Reshaping a minibinder against a DUF1330 protein

The starting design is a 92-residue minibinder that meets its target, a DUF1330 domain-containing protein from Gammaproteobacteria, mainly through its beta strands.

Target sequence: MKCYAIGEINFSDHHWVNDYLKNVTPLVENLGGIYLARTPSVELLEGEGGAPQTVVLIQFPSKEVAMKFYHSDEYESYKKARKDGSHGRFMLVDGHDVALDQI

Starting binder sequence: MRTIQVLSFSAATIEDLENGGEPVIVILEFRDADGDRDYAAVEHTAENLRVETDDFVIELQEDGSLLVFDKETEETYLLYRDERGRVYLERQ

Here is the predicted structure of the unmutated complex.
Amino acid sequence: MKCYAIGEINFSDHHWVNDYLKNVTPLVENLGGIYLARTPSVELLEGEGGAPQTVVLIQFPSKEVAMKFYHSDEYESYKKARKDGSHGRFMLVDGHDVALDQI
Amino acid sequence: MRTIQVLSFSAATIEDLENGGEPVIVILEFRDADGDRDYAAVEHTAENLRVETDDFVIELQEDGSLLVFDKETEETYLLYRDERGRVYLERQ
């Protein structure tokens, strides 16, 4: 079952970003993660607070792999830098329609 | 000619910045001279409308668009957001 990471990113400073992108992009890809979106072109159709500056959508092979990435020692310093230099939600969602589990 | 992708663009006018708005942050992805993935991340304030990196000169315009000069190819691009929120990088 695929797992999707959805990141809504609003940057508060820029100094961490180059190092983050250079190191985290291959870390995700080496675990079999695929960037399905990484874009500033976000249209907010409804809701309050405005569109995030960047949306990231990553498909992981499984939730176990997504959690391995998120909690890995290799990611820890970059995770801290992102959390210190930006705000927004970062969520995992299984690629599964729970309505299909029932008759 | 090299491909430049926009990963982030927090649009604001010069007036917004002068009124204490958040800095404009721009993140570009490109390929360096060796063909490796590289990034330019810059910040504009009311006091810093023109920013130079190793690869680009990026200048915030009054209306919140950006002129992006690629120092290697000597091409200039207009970076802007339309009324729907879509982001464009158009060679001039």

The binder's first strand lies against the target's Phe11, Leu21 and Pro40 and hydrogen-bonds to Thr54. Its third strand follows the target helix bearing Val17, Asn18 and Lys22, while later strands reach the loop at Pro40 and Ser41. All structures and outcomes here come from a prediction model, and real binding may differ.

The first variant makes two swaps, S8A and S10T, and predicted affinity rises. Binder position 8, on the first strand, gives up its hydrogen bond to the target's Thr54 but stays against Phe11, whose ring may prefer a methyl group to a hydroxyl. In the following loop, Thr10 touches the target's Gln53 as serine did. Both swaps are kept, though their contributions cannot be separated.

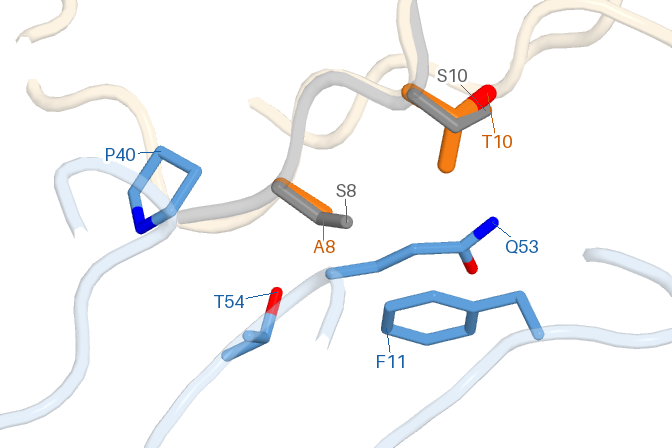
S8A and S10T near the target's Phe11, Pro40, Gln53 and Thr54, with old side chains in gray, new ones in orange and target residues in blue. Throughout, dashed lines are the polar contacts of just the one model drawn; the description keeps to bonds found in a majority of the models.

A41Q with R86H is predicted to impair binding severely. On the binder's third strand, Ala41 rested against the target's His14 and Val17. Glutamine instead hydrogen-bonds to the backbone of His14 and Asn18, leaving Val17 behind. Binder His86 still reaches the target's Glu43, but a hydrogen bond replaces arginine's salt bridge. The new bonds may be poor compensation for lost nonpolar contact and charge pairing.

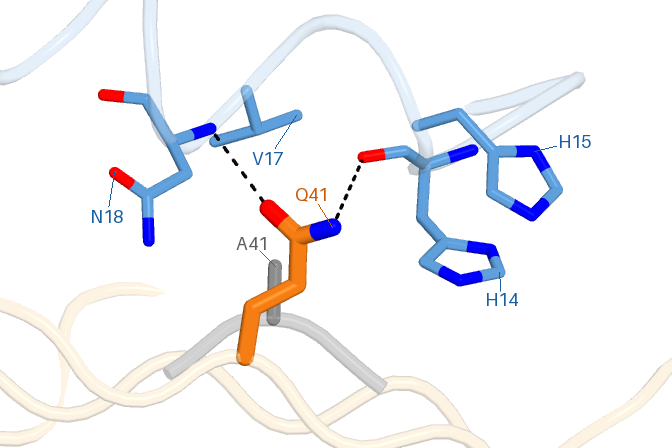
A41Q beside the target's His14, His15, Val17 and Asn18.

Pairing A8F with T10S makes the modelled interface deteriorate sharply. The binder's Phe8 keeps contact with the target's Phe11 and extends to Gln53, which Ser10 now only grazes. A ring may be too bulky here, although the loss of threonine's methyl group could also matter.

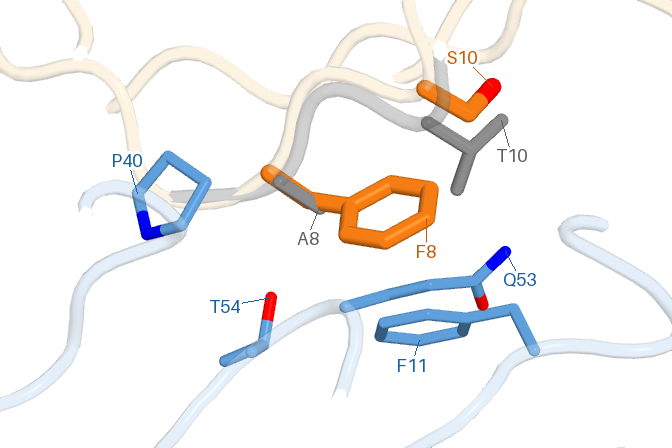
A8F and T10S with the target's Phe11, Pro40, Gln53 and Thr54.

With E29D and G85F, predicted affinity falls steeply. Aspartate is one carbon shorter than glutamate, and binder position 29, on the second strand, loses its salt bridge to the target's Arg38. Phe85 merely brushes the target's Ser41 and Val42, while binder Val6 and Val87 lose their packing against Pro40 and Ser41, respectively.

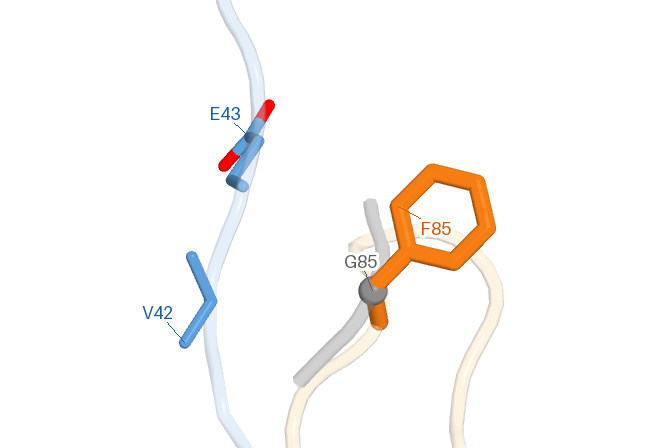
G85F near the target's Val42 and Glu43.

The variant carrying V6A and Y39F underperforms in silico. On the binder's first strand, the smaller Ala6 hardly reaches the target's Pro40. On the third, Phe39 preserves tyrosine's backbone hydrogen bond to the target's Asn18 and its contacts with Leu21 and Lys22. The salt bridge from binder Glu29 to target Arg38 also disappears, so the missing hydroxyl is only one possible cause.

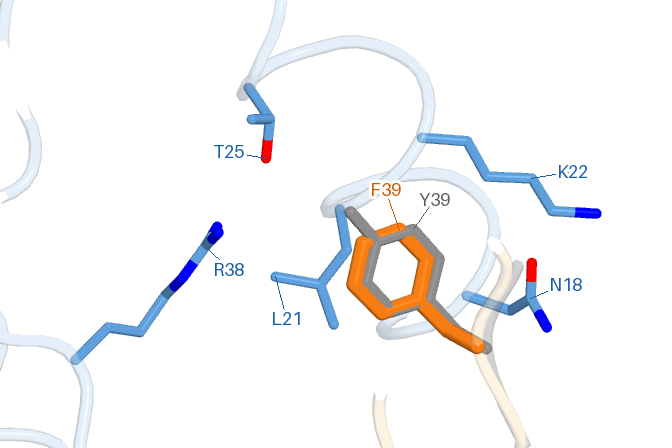
Y39F among the target's Asn18, Leu21, Lys22, Thr25 and Arg38.

For A11G and I27V, the predicted effect is positive. Binder position 11 sits in a loop and has no lasting target contact either way. On the second strand, Val27 holds on to the target's Val17 but drops isoleucine's contact with Phe11. The contacts do not explain the gain. This becomes the best design so far.

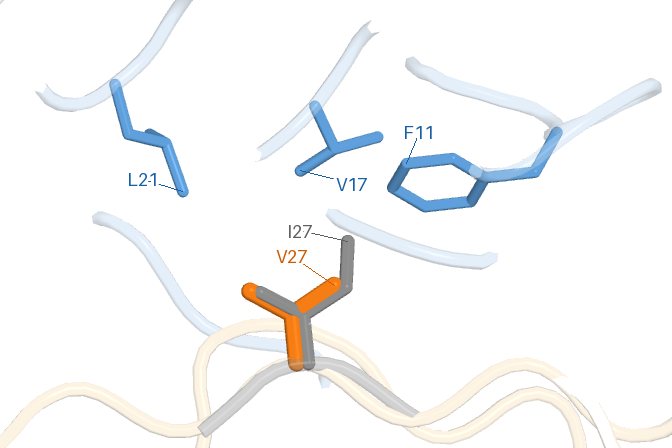
I27V facing the target's Phe11, Val17 and Leu21.

Next come A41R and R81H, with a strongly negative predicted effect. The model cannot place this binder reliably, so its new contacts are unknown. Previously, binder Ala41 lay against the target's Val17, and Arg81 hydrogen-bonded to the backbone of Pro40. A long, charged side chain may fit poorly at the first site, and histidine may be too short for the second.

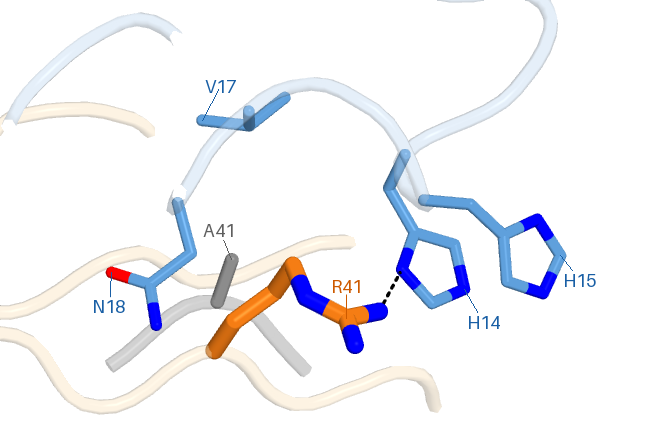
A41R with the target's His14, His15, Val17 and Asn18.

Combining T10S, I14V, Y39W and V42T lowers predicted affinity substantially. The binder's Trp39 engages the target's Asn18, Leu21 and Lys22 just as tyrosine did, and Ser10 still meets Gln53. Binder Val14, in a helix, makes no consistent contact, and Thr42 only skims the target's His14. Little in these contacts accounts for the drop.

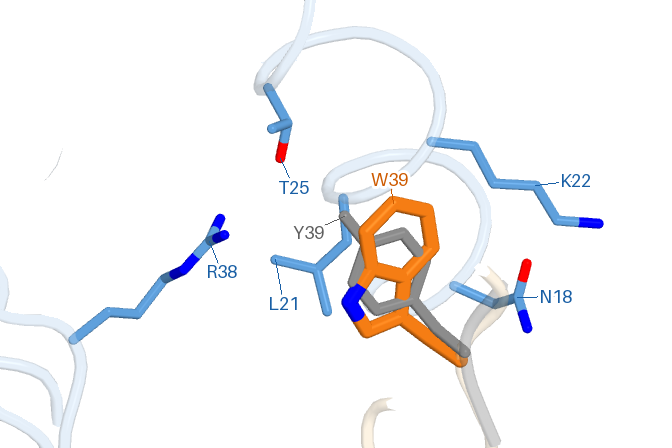
Y39W against the target's Asn18, Leu21, Lys22, Thr25 and Arg38.

A related variant, with G11N, I14V, Y39W and V42T, is predicted to impair binding. Binder Asn11 finds no stable partner, and Trp39 extends its contacts to the target's Thr25. The setback is smaller than the previous one, which might reflect keeping the binder's Thr10, but position 11 differs too.

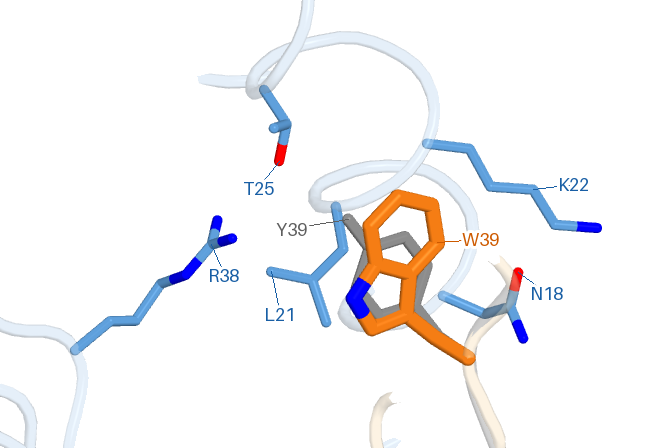
Y39W alongside the target's Asn18, Leu21, Lys22, Thr25 and Arg38.

A8L together with A33D underperforms by a wide margin in silico. Binder Asp33 is in a loop without lasting target contact. Leu8, like phenylalanine earlier, touches both the target's Phe11 and Gln53. Meanwhile binder Val6 loses the target's Pro40, Ile25 loses Phe11 and Ala41 loses Val17. This suggests that bulk at position 8 pushes neighbouring surfaces apart.

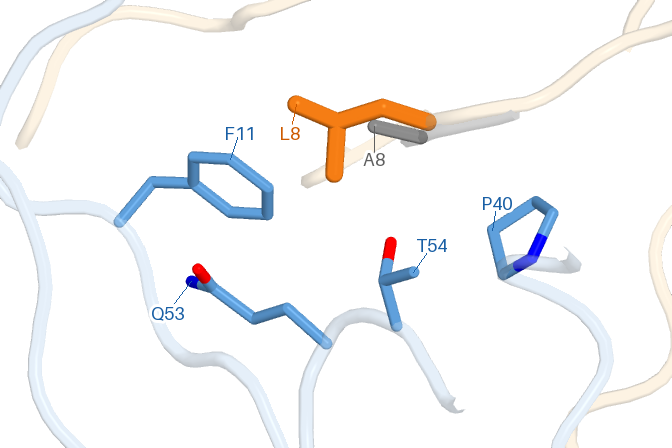
A8L near the target's Phe11, Pro40, Gln53 and Thr54.

Under A8G and Y39G, the modelled interface deteriorates markedly. The binder's Gly8 scarcely touches the target's Phe11. Gly39 retains the hydrogen bond to Asn18, which needs only backbone, but has no side chain to cover Leu21 and Lys22. A few contacts form elsewhere, yet the binder's salt bridges to the target's Arg38 and Glu29 vanish. Glycine also tends to destabilize strands, which may add to the cost.

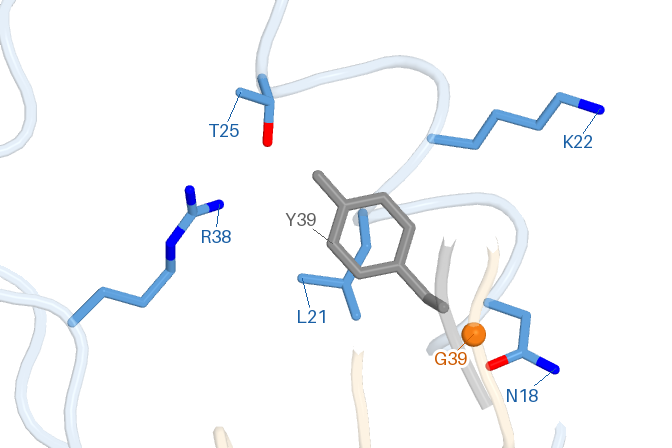
Y39G with the target's Asn18, Leu21, Lys22, Thr25 and Arg38.

The swaps T10Y, A40G, A41G and E43D send predicted affinity far down, leaving no trustworthy model of the complex. Before, binder Thr10 met the target's Gln53, Ala40 grazed Asn18, Ala41 touched Val17 and Glu43 hydrogen-bonded to His14. Adjacent glycines could loosen the third strand, but no single swap can be blamed.

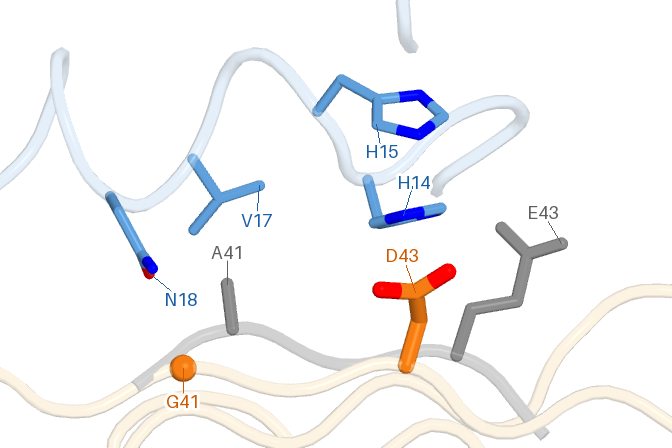
E43D and A41G beside the target's His14, His15, Val17 and Asn18.

A variant with I14V, E15A, R31P and A41V outperforms the best design so far in silico. Binder positions 14, 15 and 31 make no persistent target contact before or after. Position 41 goes from touching only the target's Val17 to nestling against His14, Val17 and Asn18. Compact, nonpolar and well suited to strands, valine plausibly fills this space better than alanine, though it is not tested alone. All four swaps carry forward.

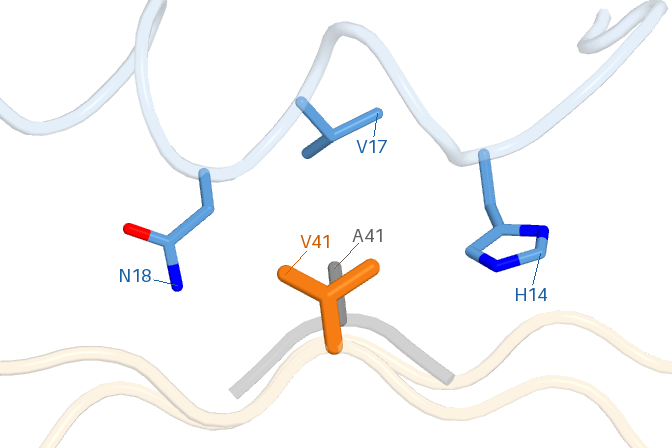
A41V against the target's His14, Val17 and Asn18.

When V6L is paired with V41A, the predicted effect is heavily negative. Binder Leu6 still lies against the target's Pro40, with no new partner for its extra bulk. Returning to Ala41 gives up the target's His14 and Asn18, consistent with valine being the better fit.

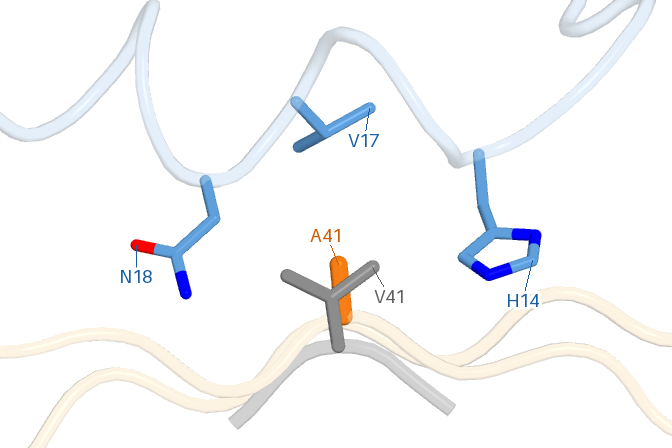
V41A facing the target's His14, Val17 and Asn18.

V6E and R37H are predicted to impair binding greatly, and the binder's placement becomes uncertain. The first swap puts a charge where binder Val6 covered the target's nonpolar Pro40. The second removes the third-strand arginine that paired with the target's Glu29, albeit close to the like-charged Arg38. Either could be costly.

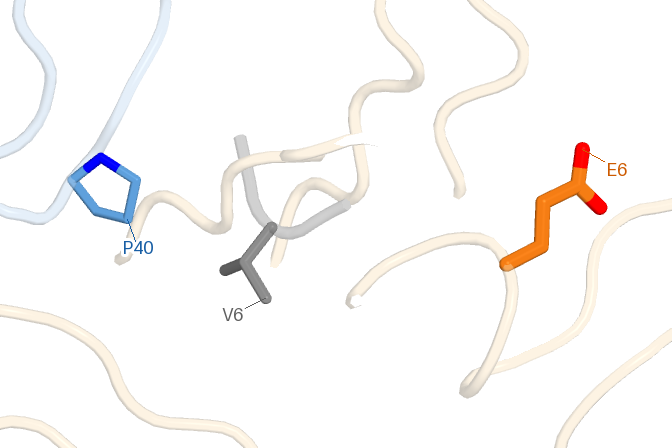
V6E near the target's Pro40, with the variant laid onto the earlier design's pose.

With V6Y, F9L, R37Y and D38Y, the modelled interface deteriorates badly. Binder Tyr6 and Leu9 both maintain contact with the target's Pro40. Tyr37 and Tyr38, however, find no regular partners, and the salt bridges to the target's Glu29 and Lys22 are gone. Neutral rings appear to be poor substitutes for complementary charges along this helix.

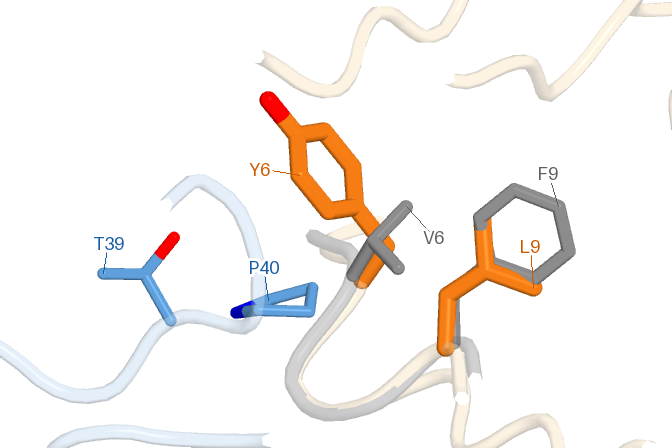
V6Y and F9L beside the target's Thr39 and Pro40.

Predicted affinity falls with V41A and E43D. Binder Asp43 preserves glutamate's hydrogen bond and packing with the target's His14. Ala41 again reaches only Val17, and binder Phe9 slips off the target's Pro40. Both variants that restore alanine lose ground, strengthening the case for valine.

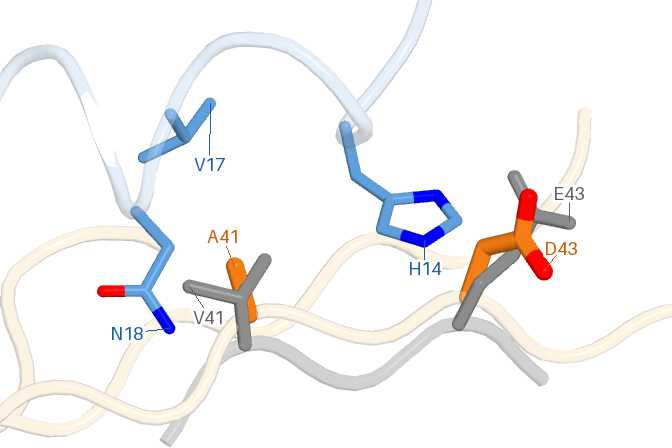
V41A and E43D with the target's His14, Val17 and Asn18.

The combination of L7S, F9M, R81K and R84A strongly underperforms in silico. Binder Ser7 loses leucine's packing against the target's Leu21 and Arg38, along with the backbone hydrogen bond to Thr54. Met9 stays on the target's Pro40, but Lys81 no longer bonds to that residue's backbone. In a binder loop, Ala84 touches the target's Glu43 without arginine's salt bridge. A new hydrogen bond from binder Tyr39 to target Arg38 apparently cannot offset these losses.

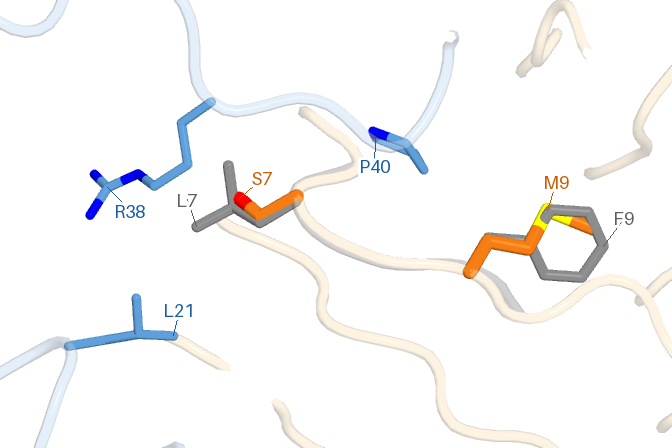
L7S and F9M near the target's Leu21, Arg38 and Pro40.

The best design overall carries S8A, S10T, A11G, I14V, E15A, I27V, R31P and A41V. Its predicted binding is far better than the starting design's, and its interface is modelled with confidence.

Final binder sequence: MRTIQVLAFTGATVADLENGGEPVIVVLEFPDADGDRDYAVVEHTAENLRVETDDFVIELQEDGSLLVFDKETEETYLLYRDERGRVYLERQ

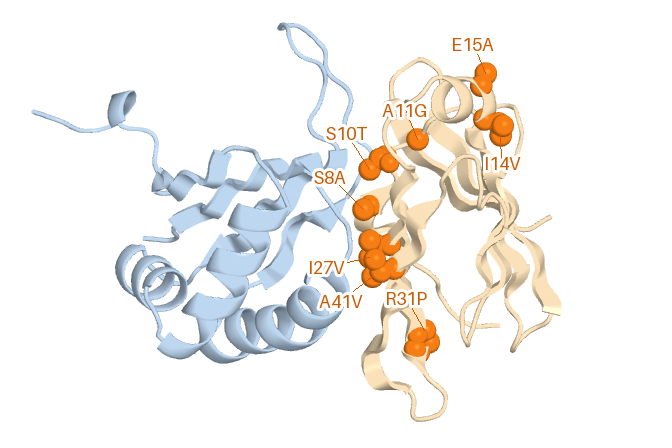
The whole final complex, with the target in pale blue, the binder in pale orange and side chains that differ from the start as orange spheres.

For this target, the predictions favor closely fitted nonpolar side chains, though most swaps were judged in groups. Binder Ala8 suits the target's Phe11, with Thr10 nearby against Gln53. Binder Val27 and Val41 cover the target's Val17, with Val41 also reaching His14 and Asn18. The target's Pro40 takes binder Val6, Phe9 and Val87, while its Leu21 takes Leu7 and Tyr39.

Around that core, the predictions favor keeping complementary charges: binder Glu29 opposite target Arg38, Arg37 opposite Glu29, Asp38 opposite Lys22, and Arg84 and Arg86 opposite Glu43. The hydrogen bonds from binder Glu43 to target His14 and from binder Arg81 to the backbone of target Pro40 also look worth preserving. They argue against bulky residues at binder positions 6 and 8, long polar ones at 41, glycine in place of contacting strand residues, and shortening or neutralizing the side chains that form salt bridges.